Fitting a nanobody to a bacterial type III secretion protein

The surface this nanobody covers is formed by two helical stretches of a bacterial type III secretion protein, with hydrophobic, polar and charged side chains lying close together.

The target sequence: MSRALKQIWKVVVKAKERAKERLEDELTQARQHHEGLLTELAEANAQASHAKRQQLAHEEKIANMLADPRGLSPSAYLDYDVYRAPLAQTVEEAKHGVRRASEAADEQQRAVERLKASVRRAEASVDAAREQLKKTIADAQRREQERTDEEAAETAAARMRRGESNA

The starting nanobody: QVQLVESGGGLVQPGGSLRLSCAASGFTISSDWMTWVRQAPGKGPEWIATIIPSGSLNYADSTKGRFTISRDNAKNTLYLQMTSLKPEDTALYYCARFRWDEEDPSLSPYRGPGTQVTVSS

This is the structural model for those sequences.
Amino acid sequence: MSRALKQIWKVVVKAKERAKERLEDELTQARQHHEGLLTELAEANAQASHAKRQQLAHEEKIANMLADPRGLSPSAYLDYDVYRAPLAQTVEEAKHGVRRASEAADEQQRAVERLKASVRRAEASVDAAREQLKKTIADAQRREQERTDEEAAETAAARMRRGESNA
Amino acid sequence: QVQLVESGGGLVQPGGSLRLSCAASGFTISSDWMTWVRQAPGKGPEWIATIIPSGSLNYADSTKGRFTISRDNAKNTLYLQMTSLKPEDTALYYCARFRWDEEDPSLSPYRGPGTQVTVSS
């Protein structure tokens, strides 16, 4: 077995190892990006919860005004009533923010899963190349042992011819 | 003392423009919900636009695209830029501050006396 075939497989193994390392780096970056998106989603959910609490508290205040046994102030009621629409819009905007953040996180999670699969394929490719290198080395060692055994048998045969001549 | 003083109203022809101002004192407008409301003769108050501390803006459908709310935090002043004015926009326009109490998250309103806008040919 030639030294060239062993050298070829060494180069192939190194190339596949570098390709795997690049994918692992990409996966690390994708996971970090995903973590950032999950933080943004948590913030969006907190904003939506806050907006909803504000809306409900405002509705409760209005209900208490209407139920007050001391009577209703029409001007105070109307001043509160005008805020029902902007509070509702704020809740809706926060809901849209949650939806956008959730979609972004889901998209990035799918990208992370694709990169994980690519890393696994790259690992298998490295393993396969390393096994071929091992096989190449073992085959070369076996051929060398066969040559050594043939040389020893020839030497022993030559010594037997000399021993008979001498004997 | 908390005060809100509106200005910039007046008589304008249909299709015209006006810029209303609301000078605030006694509090920082960037910390509260700041709102424009109008009230036409014989009608109840109508919400127009709100700017909240984050800077997010909300507009009523009736004036969306024609009216713009803004604030100048350095001057502690709220603005309403009105364009493409119609006779239906004739009303008393006032600004309002709504404040959160940390222990009561409902909004507590305070409003100014308003400025009259009349749109007539």

Residues are numbered sequentially along each chain, not by an antibody scheme. All structures and all effects of sequence changes come from computer prediction rather than measurement. Each variant is made from the running best, initially the starting nanobody, and compared with it.

What happens with W33M in CDR1 and L57R in CDR2? The pair is expected to make little difference. The binder's Trp33 rests against target Tyr83, Pro86, Leu87 and Thr90, while methionine keeps only Leu87. Position 57 just grazes target Glu93 either way. The contacts do not explain why the lost packing costs so little.

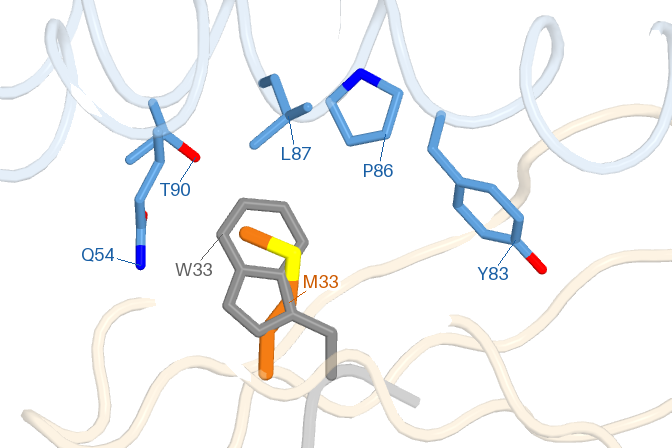
W33M is shown with the old side chain in gray, the new one in orange, and target Tyr83, Pro86, Leu87 and Thr90 in blue. These views use one predicted model apiece and draw its polar contacts as dashes; a bond that most other predictions lack is treated as absent in the text.

How about T35Q in CDR1 with W100L in CDR3? Together they are expected to hurt. The binder's Thr35 hydrogen-bonds to target Tyr83, and its Trp100 lies against target Gln54. The variant cannot be placed reliably on the target, so its contacts are unknown and neither change can be singled out.

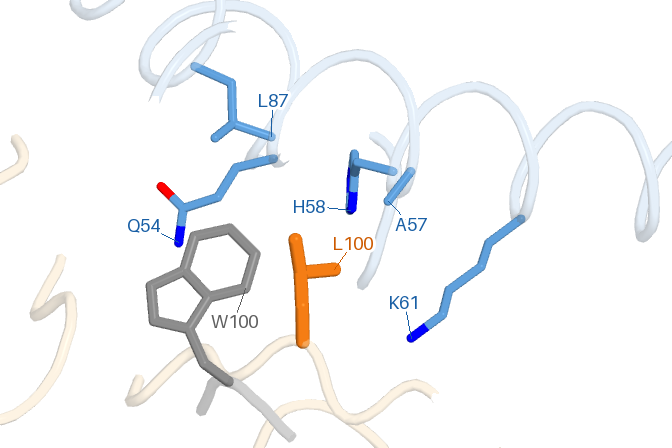
W100L is shown with target Gln54, Ala57 and His58.

What does N58Y in CDR2 do? It is expected to help greatly, and becomes the running best. Asparagine hydrogen-bonds to target Gln89 and Glu93, whereas tyrosine lies across Gln89, Thr90 and Glu93. Its broad ring probably covers the carbon portions of these polar side chains better than a small amide can.

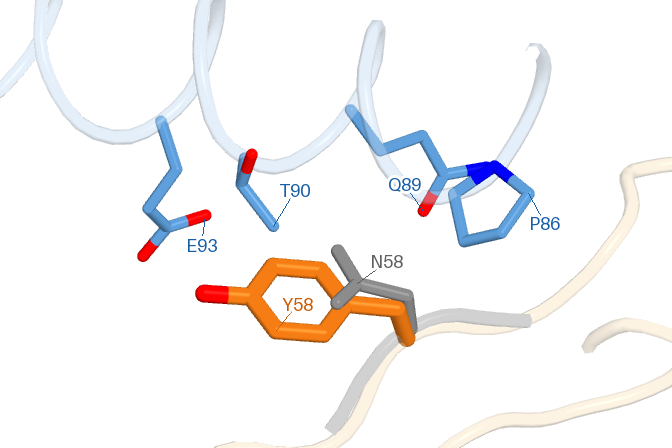
N58Y appears beside target Gln89, Thr90 and Glu93.

What if CDR3 takes F98N and L107I? This variant is expected to hurt. The binder's Phe98 touches target His58, Tyr80 and Tyr83, but asparagine reaches only Tyr83, plausibly too small for this aromatic cluster. Position 107 also loses a backbone hydrogen bond to target Tyr80, and binder Arg111 loses its salt bridge to target Asp79.

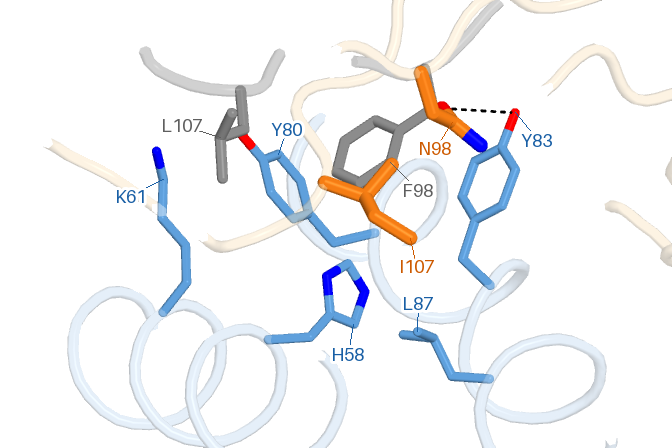
F98N and L107I are shown with target His58, Tyr80 and Tyr83.

And F98Y with S108T, in the same loop? These changes are expected to help, and both carry forward. Tyrosine keeps a ring against target His58 and Tyr83 and adds a hydrogen bond to His58, while threonine gives up serine's hydrogen bonds to target Tyr80. The backbone of binder Leu107 also gains a bond to target Lys61. Tyrosine may supply the benefit, but it is not tested alone.

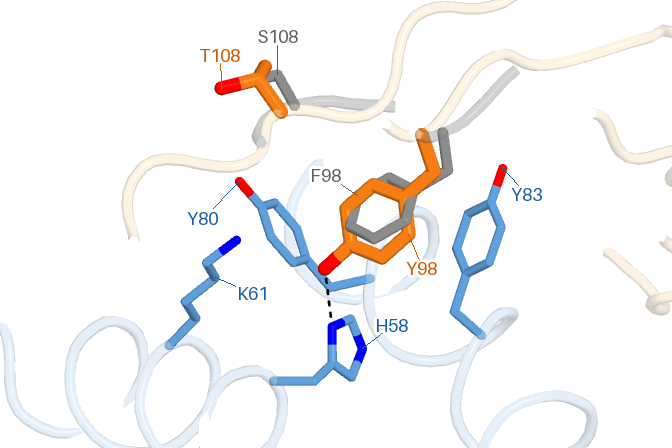
F98Y and S108T appear with target His58, Lys61, Tyr80 and Tyr83.

How does Y58S fare alongside Y98F? The combination is expected to hurt badly. In the running best, binder Tyr58 covers its patch and also hydrogen-bonds to target Glu93, whereas serine touches only Gln89. Phenylalanine at 98 keeps target Tyr83 but loses His58, so both sites may contribute.

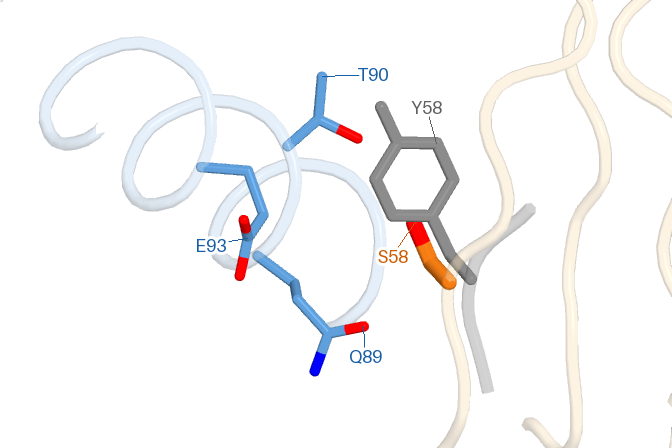
Y58S is shown with target Gln89, Thr90 and Glu93.

What comes of Y98V and S106W in CDR3? They are expected to hurt. Tryptophan settles against target Lys61, which serine hardly reaches, but valine loses both the packing and the hydrogen bond with target His58. Binder Pro109 also leaves target Asp79. The added contact apparently cannot cover these losses.

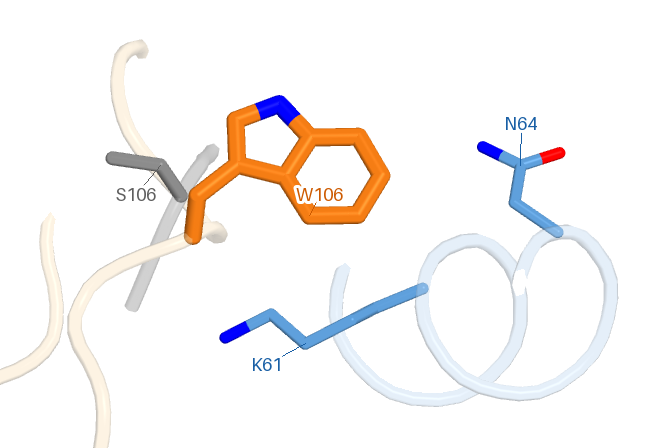
S106W appears with target Lys61 and Asn64.

What if Y58S is paired with Y98L? This is expected to hurt a great deal. Serine again leaves target Thr90 and Glu93, and leucine reaches target Tyr83 but not His58. Both variants with Y58S fall far, which suggests that the ring at binder position 58 matters, though neither isolates it.

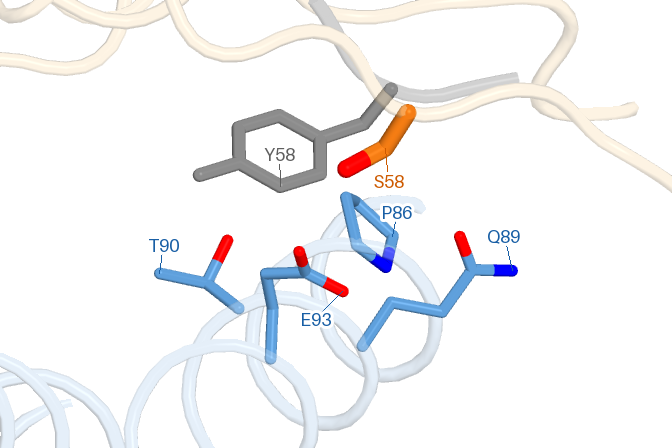
Y58S is drawn with target Pro86, Gln89, Thr90 and Glu93.

What does P105E do in CDR3? Its expected effect is about neutral, so it is not kept. Proline's backbone hydrogen bond to target Lys61 disappears, and glutamate only brushes target Ala57 and His58. Binder Asp104 gains a salt bridge to Lys61, while binder Tyr98 trades target His58 for the backbone of Asp79. Such gains and losses may cancel.

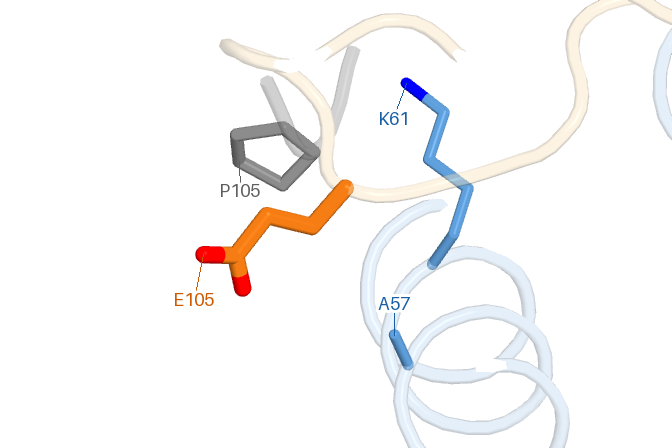
P105E is shown with target Ala57 and Lys61.

How about P109W, further along that loop? It is expected to hurt. Tryptophan meets the same target residues as proline, Asp79, Tyr80 and Tyr83, so its bulk brings no new partner. Binder Leu107 loses its backbone bond to target Lys61, hinting that rigid proline helps set the loop's shape.

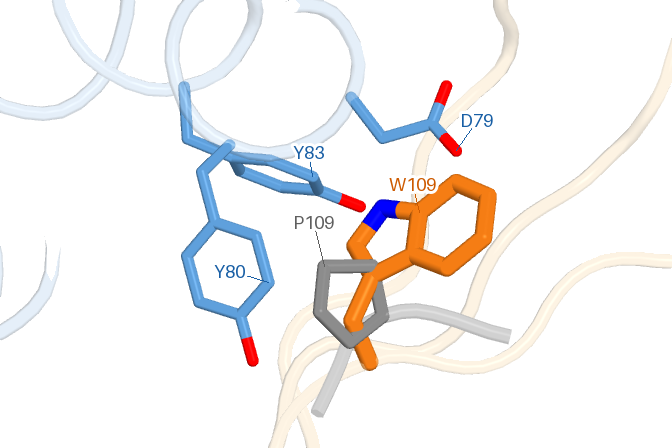
P109W appears beside target Asp79, Tyr80 and Tyr83.

What follows from W33K with Y98F? The pair is expected to hurt severely, and no trustworthy model of the complex emerges. Lysine would bring a charge to where binder Trp33 covers target Pro86, Leu87 and Thr90, and phenylalanine lacks the hydroxyl to bond with target His58. Either could contribute.

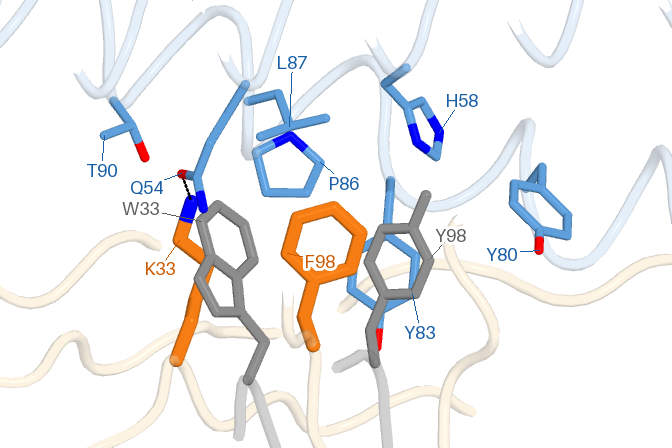
W33K and Y98F are shown with target His58, Tyr83, Pro86, Leu87 and Thr90.

And W33Y with Y58S? These too are expected to hurt badly. Tyrosine at 33 keeps target Leu87 and gains a hydrogen bond to Gln54, but leaves Pro86 and Thr90. Serine again holds only target Gln89. Since Y58S accompanies other large drops, this says little about tyrosine at 33 itself.

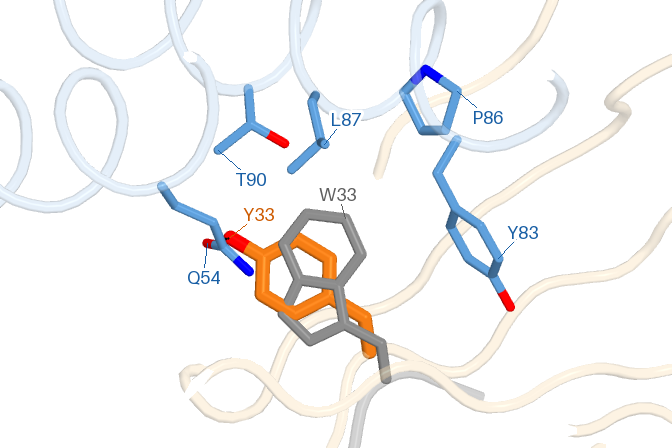
W33Y is drawn with target Gln54, Pro86, Leu87 and Thr90.

What about W100S and L107E in CDR3? They are expected to leave things much as they are, and the running best stands. Serine retains tryptophan's contact with target Gln54 and adds a hydrogen bond to it, perhaps offsetting the backbone bond to target Lys61 lost at 107. A large ring at 100 seems dispensable here.

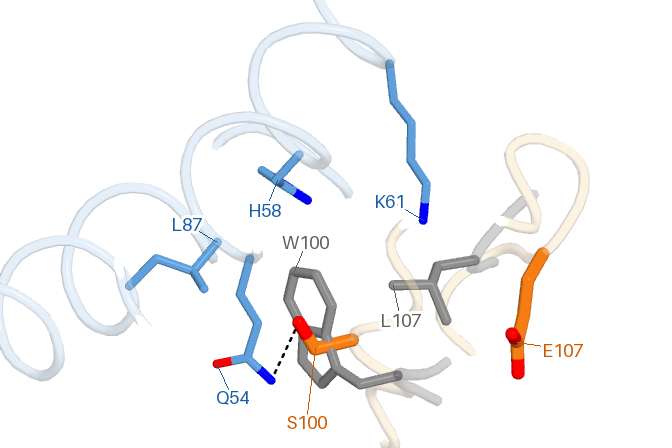
W100S and L107E appear with target Gln54, His58 and Lys61.

How does W33L do on its own? It is expected to hurt greatly. Leucine touches target Tyr83 but loses tryptophan's hold on Pro86, Leu87 and Thr90. Being hydrophobic is evidently not enough. The earlier methionine variant keeps Leu87 and holds its ground, so reach may matter more than aromaticity.

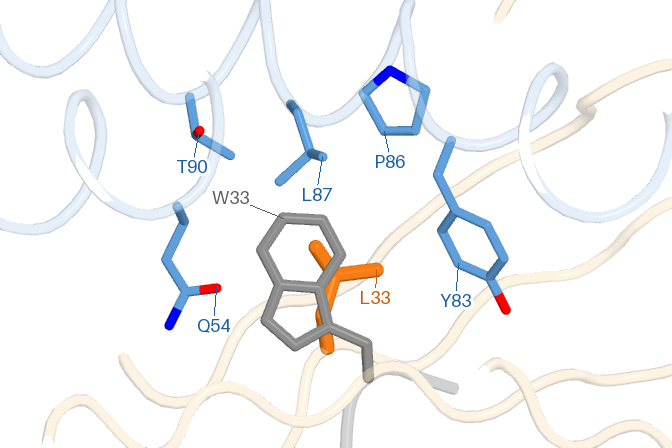
W33L is shown with target Tyr83, Pro86, Leu87 and Thr90.

What happens when P105E comes with L107W? The pair is expected to help, and becomes the running best. Both old residues make backbone hydrogen bonds to target Lys61. Now glutamate forms a salt bridge with target Arg53, while tryptophan nestles against target Gln54, Ala57, His58 and Leu87 and hydrogen-bonds to the Gln54 backbone. Because P105E alone is neutral, the tryptophan spanning both helices probably drives the gain, though the salt bridge may add to it.

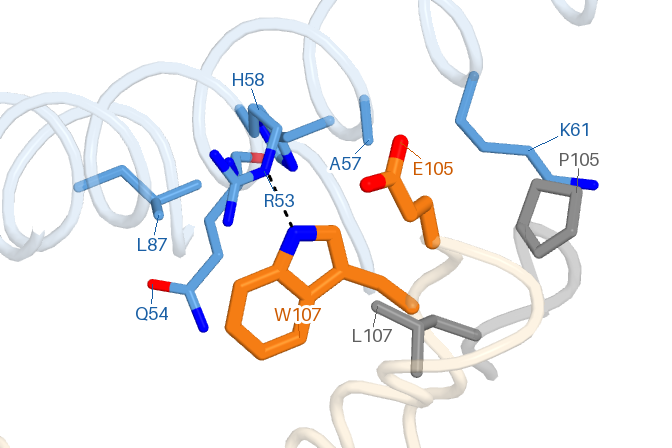
L107W and P105E appear with target Arg53, Gln54, Ala57, His58 and Leu87.

What does T50S do in CDR2? No real difference is expected, and threonine stays. Both side chains only skim target Pro86, so the missing methyl group probably has little work to do at the interface.

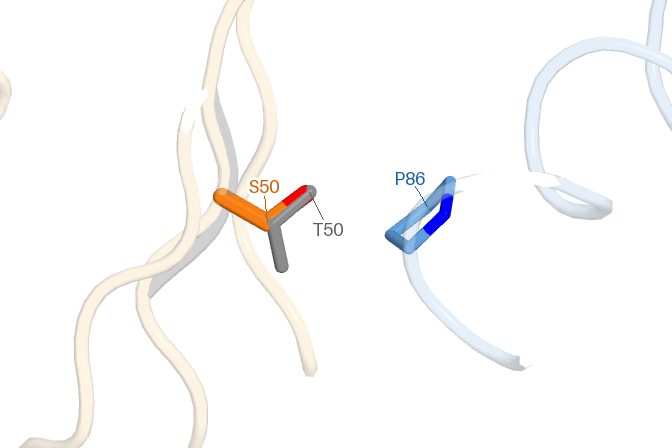
T50S is shown beside target Pro86.

The best design overall carries N58Y, F98Y, P105E, L107W and S108T, which together are expected to help greatly relative to the start.

Its sequence: QVQLVESGGGLVQPGGSLRLSCAASGFTISSDWMTWVRQAPGKGPEWIATIIPSGSLYYADSTKGRFTISRDNAKNTLYLQMTSLKPEDTALYYCARYRWDEEDESWTPYRGPGTQVTVSS

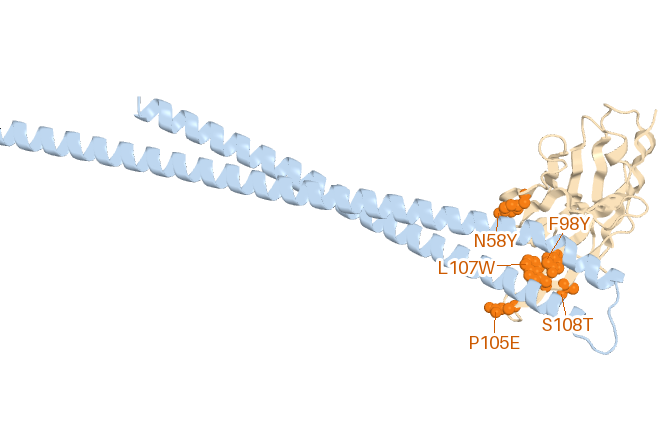
The final complex shows the target in pale blue and the binder in pale orange, with side chains that differ from the start as orange spheres.

The predictions favor a binder that lays large rings across these helices. They prefer tryptophan at 33 over target Pro86, Leu87 and Thr90, tyrosine at 58 along target Gln89, Thr90 and Glu93, tyrosine at 98 among target His58, Tyr80 and Tyr83, and tryptophan at 107 between target Gln54 and Leu87. The last three each combine packing with a hydrogen bond. Around them, binder Glu105 pairs with target Arg53, and the binder's framework residues Val37, Pro45 and Trp47, never varied here, cover a patch that includes target Leu78, Val82 and Pro86.

Binder positions 50 and 100 appear more forgiving. The predictions argue against leucine at 33 and tryptophan in place of Pro109. Less certainly, since these come only in paired changes, they also disfavor lysine at 33, serine at 58, and side chains at 98 that lose touch with the target's His58.